# A helical minibinder against a bacterial nucleotidyltransferase domain

The starting design is a 67-residue minibinder with three helices. It lays its second helix against the target, a bacterial polymerase beta nucleotidyltransferase domain-containing protein. All structures and binding effects described here are inferred by computation, and none has been measured.

Target sequence: MERNMERSKTSVEEIVQRIADHLRPEKIILFGSRAQGKAQGKASPESDIDLLIVYAGPKSKREVKLEVHSLFKHPDFSMDVFVLTPQELEMQKAIANTLAREVTESGVVFYG

Starting design: PTIAELRRLIRELFLEEGIHIGGEETHEFNIKKIARKVLRENPDASFEELMKLAREELYKVERELAQ

Predicted structure:
């Protein structure tokens, strides 16, 4: 397999900056495999970017997700966006197997 | 089978089994985890095999929450 064309992929920092400029959320937190810094360099697609947007504004979570995804017309990355209010993050982080717990244990704050 | 199709079917399994784990965002998080895990671990599996494996993962999540 060749395709060793070294091309800078869109960085997490660039993605976060675009989201923050548009949405002005309370926080943007990277979690999942990219946040853990682990080498998943096996056969699985490892380019997924998992973001939690902590949002206290008036838009619904569905609206926030749609707007965030619409910022990137032809992304060279794969991104999943999750949205919690600050209260939901704080109240749910003590509960095992929740998104809030996962983000609290292994997330990296990129904005806010 | 695509990850989007698998996630849709796993979501229906969550509803069918009556699993109540956190809010909608936690449901989507676990759906994603299960879909990615079964696809990654079984790259040549049929859709039917993947769904069987996804159901087994769903039961694990349910048991951990019941504790």
């Amino acid at each position: 397999m060749e395709r060793n064309m070294e091309r800078s992929k869109t960085s997490v920092e660039e993605i976060v900056q675009r989201i923050a400029d548009h949405l002005r959320p309370e926080k943007i937190i990277l979690f999942g495999s990219r946040a853990q810094g682990k080498a998943q360099g096996k056969a699985s697609p490892e380019s997924d970017i998992d973001l939690l947007i902590v949002y206290a504004g008036p838009k619904s979570k569905r609206e926030v997700k749609l707007e965030v995804h619409s910022l990137f017309k032809h992304p060279d990355f794969s991104m999943d966006v999750f949205v919690l209010t600050p209260q939901e993050l704080e109240m749910q982080k003590a509960i095992a197997n929740t998104l809030a717990r996962e983000v609290t244990e292994s997330g990296v704050v990129f904005y806010g | 089978p695509t990850i989007a199709e698998l996630r849709r079917l796993i979501r229906e399994l969550f509803l069918e089994e009556g699993i109540h784990i956190g809010g909608e965002e936690t449901h989507e998080f676990n759906i994603k985890k299960i879909a990615r895990k079964v696809l990654r671990e079984n790259p040549d599996a049929s859709f039917e095999e993947l769904m069987k494996l996804a159901r087994e993962e769903l039961y694990k999540v349910e048991r951990e929450l019941a504790q």

In the middle of binder helix 2, Phe29 rests against target Phe31, Thr98, Leu99 and Glu102. Binder Thr26 and Asn30 hydrogen-bond to the target backbone nearby. Charged residues flank this patch: binder Glu25 pairs with target Lys65, while binder Arg7, Lys32 and Arg36 meet an acidic cluster formed by target Asp48, Asp50 and Asp80. From helix 3, binder Glu64 and Leu65 reach target Asn97.

Each round mutates the best design so far, called the parent, and is judged against it.

## Helix 2, the target backbone and the acidic cluster

Round 1 combines Thr26Val and Lys32Gln. In the parent, Thr26 lies against target Thr98 and hydrogen-bonds to the backbone of Leu99, while Lys32 forms salt bridges with target Asp50 and Asp80. Predicted binding is far weaker, and the variant cannot be placed reliably on the target. Valine lacks threonine's hydroxyl and glutamine lacks lysine's charge, so either loss, or both, could be responsible.

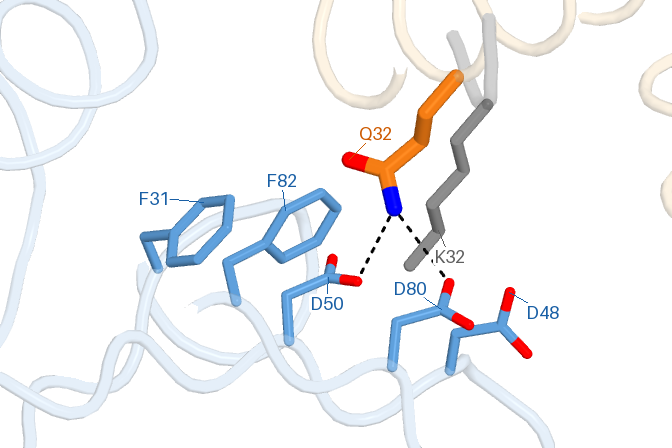
Lys32Gln is shown with the old side chain in gray, the new one in orange, and target residues, including Asp48, Asp50 and Asp80, in blue. The close-ups each come from a single predicted structure, whose polar contacts are dashed; only those that persist from model to model count as bonds in the text.

Round 2 makes Thr26Leu alone, again replacing the residue that meets target Thr98 and Leu99. The predicted effect is negative, and the starting design remains the parent. With no dependable bound arrangement, there are no new contacts to inspect. Leucine's side chain cannot form hydrogen bonds, which suggests that extra hydrophobic bulk is a poor substitute for a polar group here.

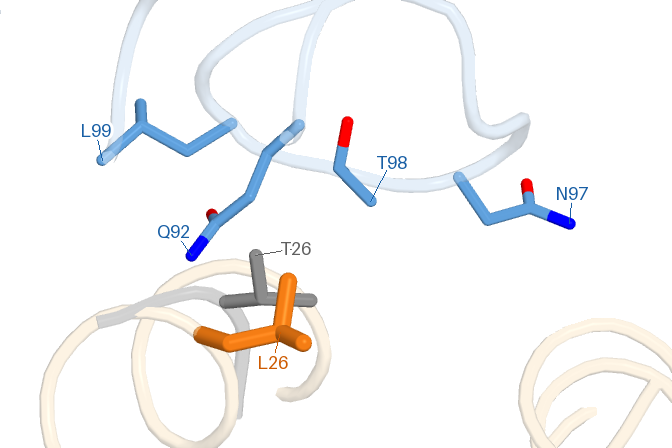
Thr26Leu is shown beside target Gln92, Asn97, Thr98 and Leu99.

Round 3 pairs Thr26Glu, at the same site by target Thr98 and Leu99, with Lys52Arg, at a helix 3 position that has no regular target partner. Predicted binding is stronger, and both mutations are carried forward.

Glu26 keeps the backbone hydrogen bond and lies against both Thr98 and Leu99. Elsewhere, binder Glu24 gains a salt bridge with target Lys65, and binder Asn30 loses its bond to target Asn97. Glutamate plausibly fits because, like threonine, it offers an oxygen to a backbone NH, though its effect cannot be separated from that of Arg52.

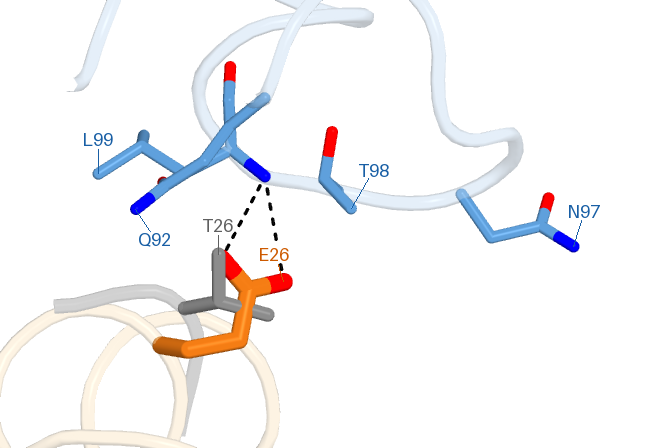
Thr26Glu is shown with target Gln92, Asn97, Thr98 and Leu99.

Round 4 introduces Glu26Arg and Lys32Leu. The parent's Glu26 bonds to the backbone of target Leu99, and its Lys32 now pairs with target Asp48 as well as Asp50 and Asp80. The predicted effect is strongly negative, with no trustworthy placement of the binder. Arginine's side chain donates hydrogen bonds instead of accepting them, and leucine offers the aspartates no countercharge. Either mismatch could explain the result.

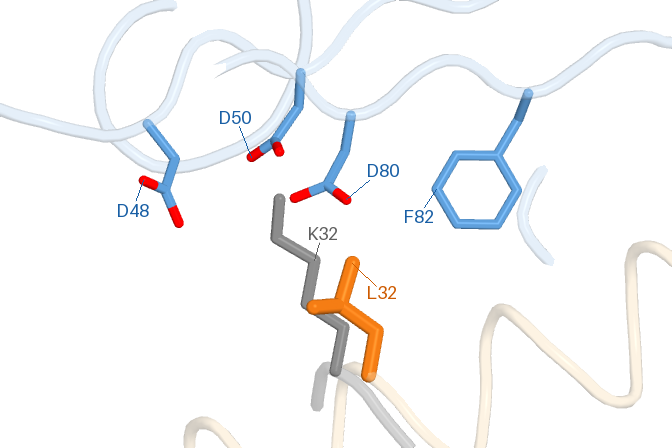
Lys32Leu is shown among target Asp48, Asp50, Asp80 and Phe82.

Round 5 tests Asn30Gln. In the current parent, Asn30 has no lasting contact with the target. Predicted binding strengthens, making this variant the new parent. Gln30 restores the hydrogen bond to the backbone of target Asn97, although the salt bridge between binder Glu24 and target Lys65 disappears. Glutamine carries the same amide as asparagine on a chain one carbon longer, and that reach probably makes the bond easier to form.

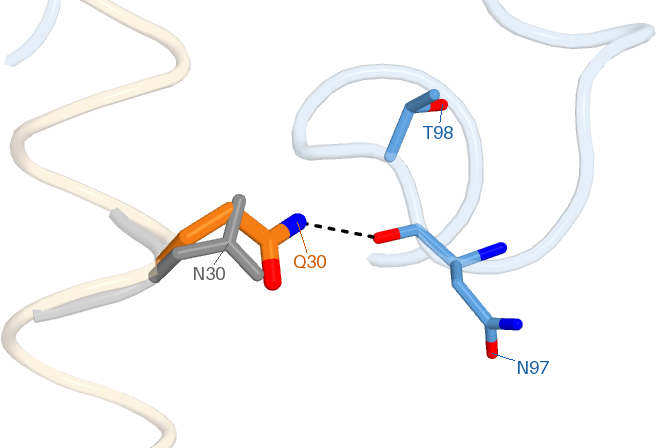
Asn30Gln is shown next to target Asn97 and Thr98.

## Around the start of helix 2

Round 6 brings together Leu9Arg in helix 1 and His27Ala in helix 2. Neither original residue touches the target consistently. The predicted effect is positive, and both mutations are kept.

The new side chains make no steady target contact either, but binder Glu28 now rests on target Phe82, and binder Glu26 regains the packing against target Leu99 seen in round 3. Alanine favors helices and might help seat helix 2, but neither mutation is tested alone, so the cause remains open.

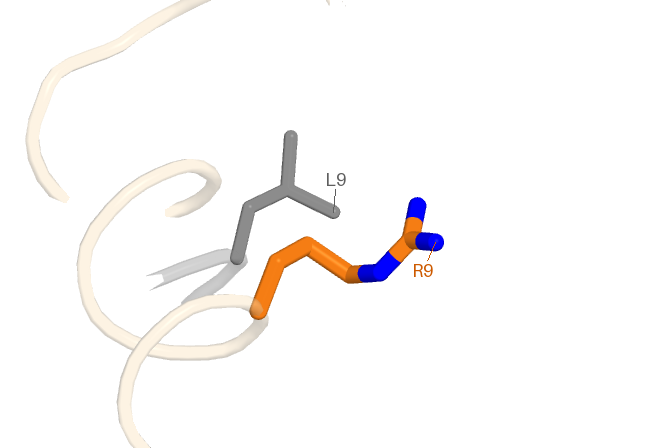
Leu9Arg is shown with no target residue close enough to draw.

Round 7 changes the loop before helix 2 with Ile21Pro and Gly23Leu. Neither Ile21 nor Gly23 has a persistent target partner. Predicted binding becomes much weaker.

The replacements also stay out of contact. Binder Glu25 gains packing against target Phe82, but binder Phe29 loses it, and binder Glu26 no longer rests on target Leu99. Proline restricts the backbone, and glycine permits turns that leucine makes poorly, so one or both mutations may distort the loop and shift the helix.

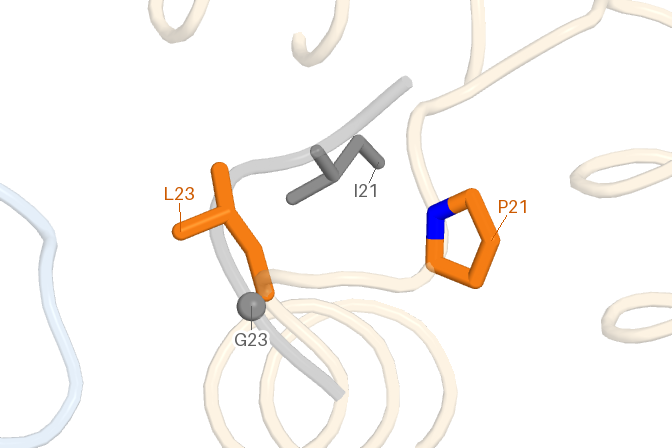
Ile21Pro and Gly23Leu are shown with no target residue within drawing distance.

## The hydrophobic center

Round 8 makes Phe29Ile. In the parent, the ring sits among target Phe31, Phe82, Thr98, Leu99 and Glu102. The mutation has a negative predicted effect, so Phe29 stays. Ile29 still meets Phe31, Phe82 and Leu99 but no longer reaches Thr98 or Glu102. Hydrophobic character alone seems insufficient, as the shorter, branched side chain covers less of this surface than a flat ring does.

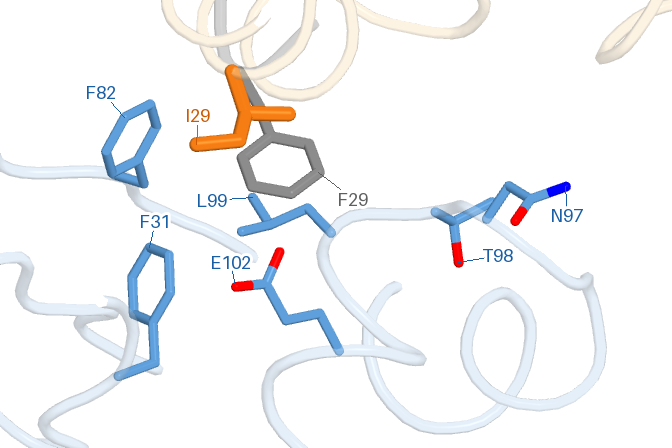
Phe29Ile is shown among target Phe31, Phe82, Thr98, Leu99 and Glu102.

## Positions outside the contact surface

Round 9 tries Thr2Ser near the binder's N terminus, where the threonine has no steady contact with the target. Predicted binding is essentially unchanged, and the parent is retained. Ser2 finds no partner either, so the missing methyl group appears to matter little.

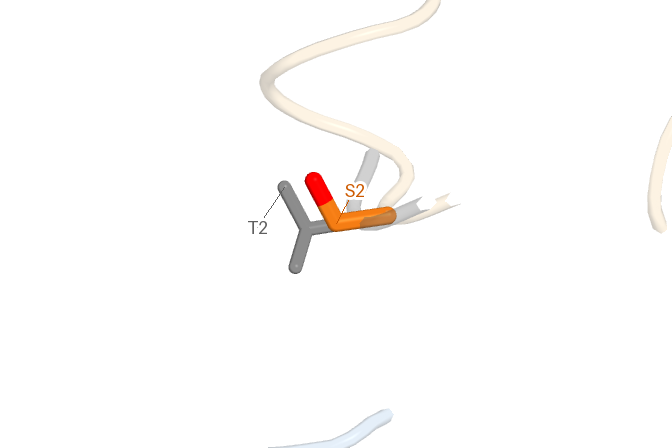
Thr2Ser is shown with no target residue near enough to include.

Round 10 makes Glu24Asp at the start of helix 2. Glu24 paired with target Lys65 in an earlier parent but has no regular partner in this one. The predicted effect is neutral, and the mutation is not kept. Asp24 holds the same charge on a shorter side chain and likewise stays unengaged, which probably explains the similar result.

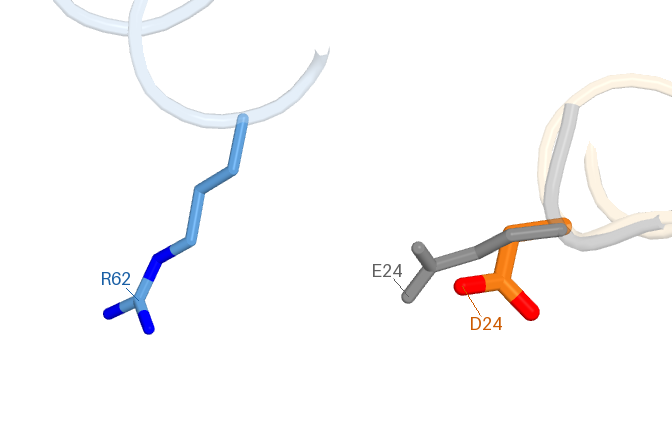
Glu24Asp is shown near target Arg62.

Round 11 introduces Phe14Leu in helix 1, replacing a ring that makes no sustained target contact. Predicted binding is stronger, and Leu14 joins the parent. The leucine does not engage the target either, so contacts do not explain the gain. A change in how the binder's own helices pack is one possibility.

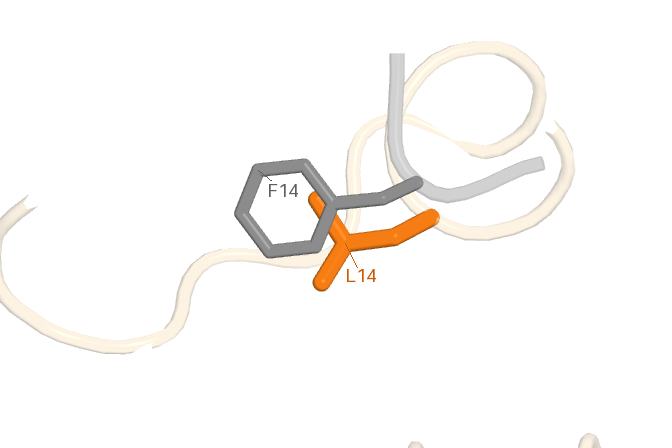
Phe14Leu is shown without target residues, none being close enough to draw.

## The rim of the interface

Round 12 reverses a charge with Arg36Glu. Arg36 forms a salt bridge with target Asp48 in the starting design, but in this parent it only grazes Ser33 and Asp48. Predicted binding stays about the same, and the parent keeps its arginine. Glu36 lies near the like-charged Asp48 at no evident cost, perhaps because water screens the repulsion at this edge.

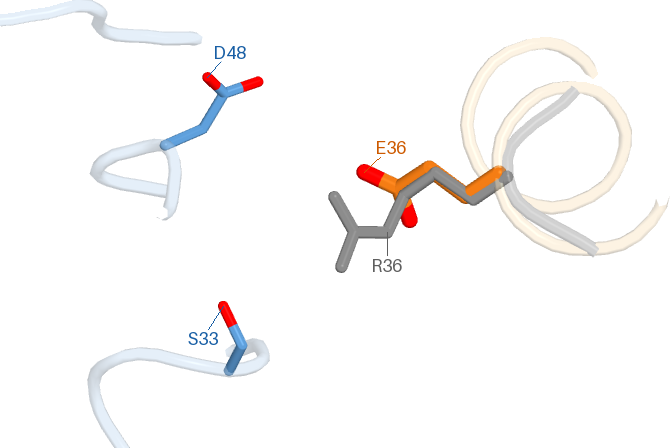
Arg36Glu is shown beside target Ser33 and Asp48.

Round 13 tests Leu65Phe near the end of helix 3, where the leucine now just brushes target Ile95, Ala96 and Thr98. The predicted effect is negligible, so Leu65 remains. Phe65 does settle against Thr98, but this peripheral packing apparently adds little.

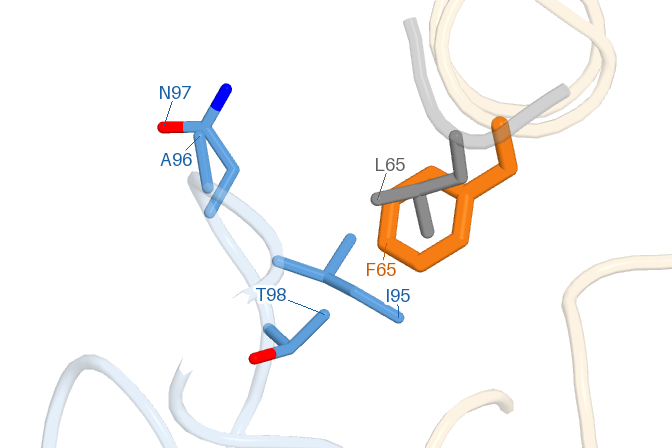
Leu65Phe is shown with target Ile95, Ala96, Asn97 and Thr98.

Round 14 makes Glu28Lys, replacing a side chain that leans on target Phe82. Predicted binding is neither clearly stronger nor weaker, and the parent stands. Lys28 keeps the Phe82 contact and adds a salt bridge with target Asp80 and a hydrogen bond to the backbone of Val81. It also brings its positive charge close to target Lys65, and that repulsion may cancel the gains.

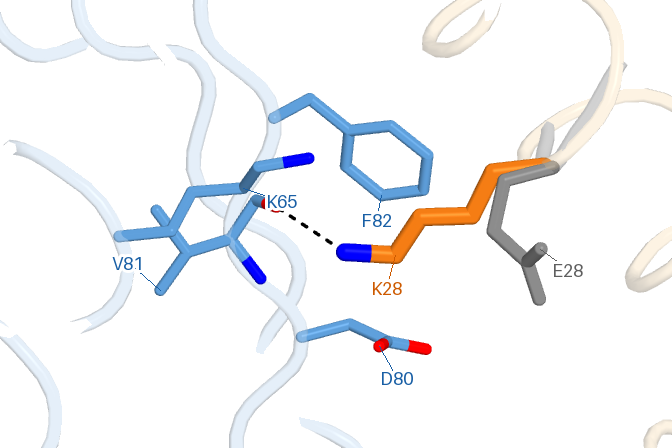
Glu28Lys is shown among target Lys65, Asp80, Val81 and Phe82.

Round 15 returns to the start of helix 2 with Glu24Pro, where the glutamate still lacks a steady target partner. There is little predicted effect, and the mutation is left behind. Pro24 makes no lasting contact either. Proline is often tolerated in a helix's first turn, where the backbone NH it lacks is not needed for helical hydrogen bonds, and that may be the case here.

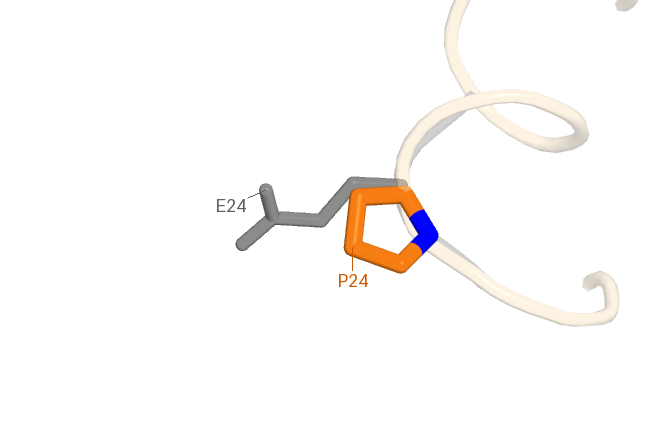
Glu24Pro is shown with no target residue in drawing range.

## The middle of helix 2

Round 16 makes Phe29Asp, replacing the ring that contacts target Phe31, Phe82, Thr98, Leu99 and Glu102. The predicted effect is large and negative, and the binder's position becomes uncertain. Aspartate probably leaves the patch unfilled while putting a negative charge among nonpolar side chains and near Glu102. This fits the milder loss with isoleucine, which preserves some of the packing.

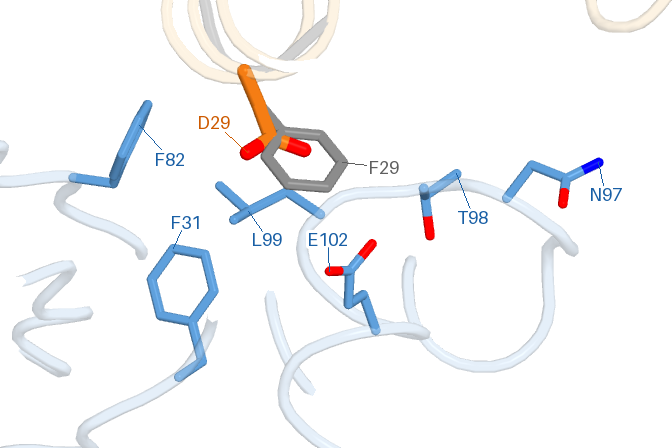
Phe29Asp, laid onto the parent's pose, is shown with target Phe31, Phe82, Thr98, Leu99 and Glu102.

Round 17 combines Phe29Lys and Lys32Ser. In the parent, Phe29 fills the patch around target Phe31, Phe82 and Leu99, while Lys32 pairs with target Asp48, Asp50 and Asp80. Predicted binding is far weaker, no reliable complex emerges, and the parent is kept. Lysine's charge is likely costly to bury, and serine is too short and uncharged to replace the salt bridges. Their separate shares of the loss are unknown.

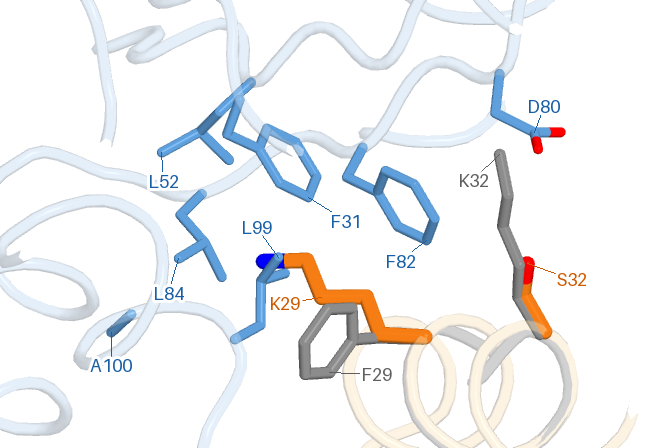
Phe29Lys and Lys32Ser, laid onto the parent's pose, are shown with target residues including Phe31, Asp80, Phe82 and Leu99.

## The interface as a whole

The best design overall comes from round 11 and carries Leu9Arg, Phe14Leu, Thr26Glu, His27Ala, Asn30Gln and Lys52Arg. Its predicted binding is far stronger than that of the starting design, and its interface is modelled with confidence.

Final design: PTIAELRRRIRELLLEEGIHIGGEEEAEFQIKKIARKVLRENPDASFEELMRLAREELYKVERELAQ

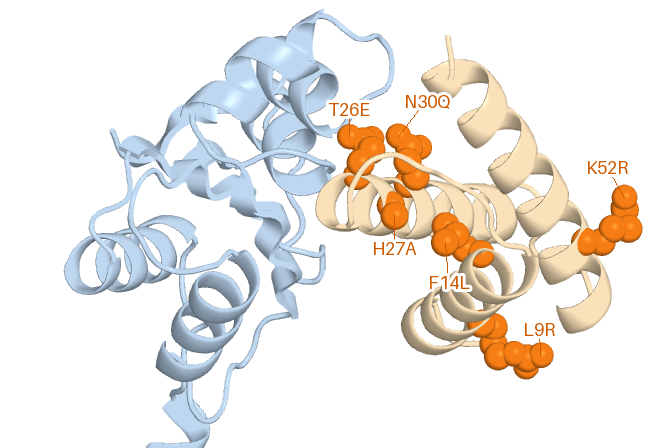
The final complex is shown with the target in pale blue, the binder in pale orange, and side chains that differ from the start as orange spheres.

The predictions favor a helix anchored by a large aromatic side chain at binder position 29, set against target Phe31, Phe82 and Leu99. Beside it, they favor polar side chains that reach the target backbone: glutamate at 26 for Leu99 and glutamine at 30 for Asn97.

Complementary charges surround this center. Binder Lys32 meets target Asp48, Asp50 and Asp80, and every variant lacking it has much weaker predicted binding, though each also carries another mutation. Binder Arg7, Glu25 and Lys33 pair with target Asp80, Lys65 and Glu102, respectively, and Glu25 also bonds to the backbone of target Val83, but no round tests these positions. Binder positions 2, 24, 28, 36 and 65 tolerate the substitutions tried without a clear predicted gain.

The predictions argue against a smaller or charged residue at 29, a purely hydrophobic one at 26, and probably an uncharged one at 32. They also disfavor placing proline at 21 together with leucine at 23, even though those loop positions make no steady contact with the target.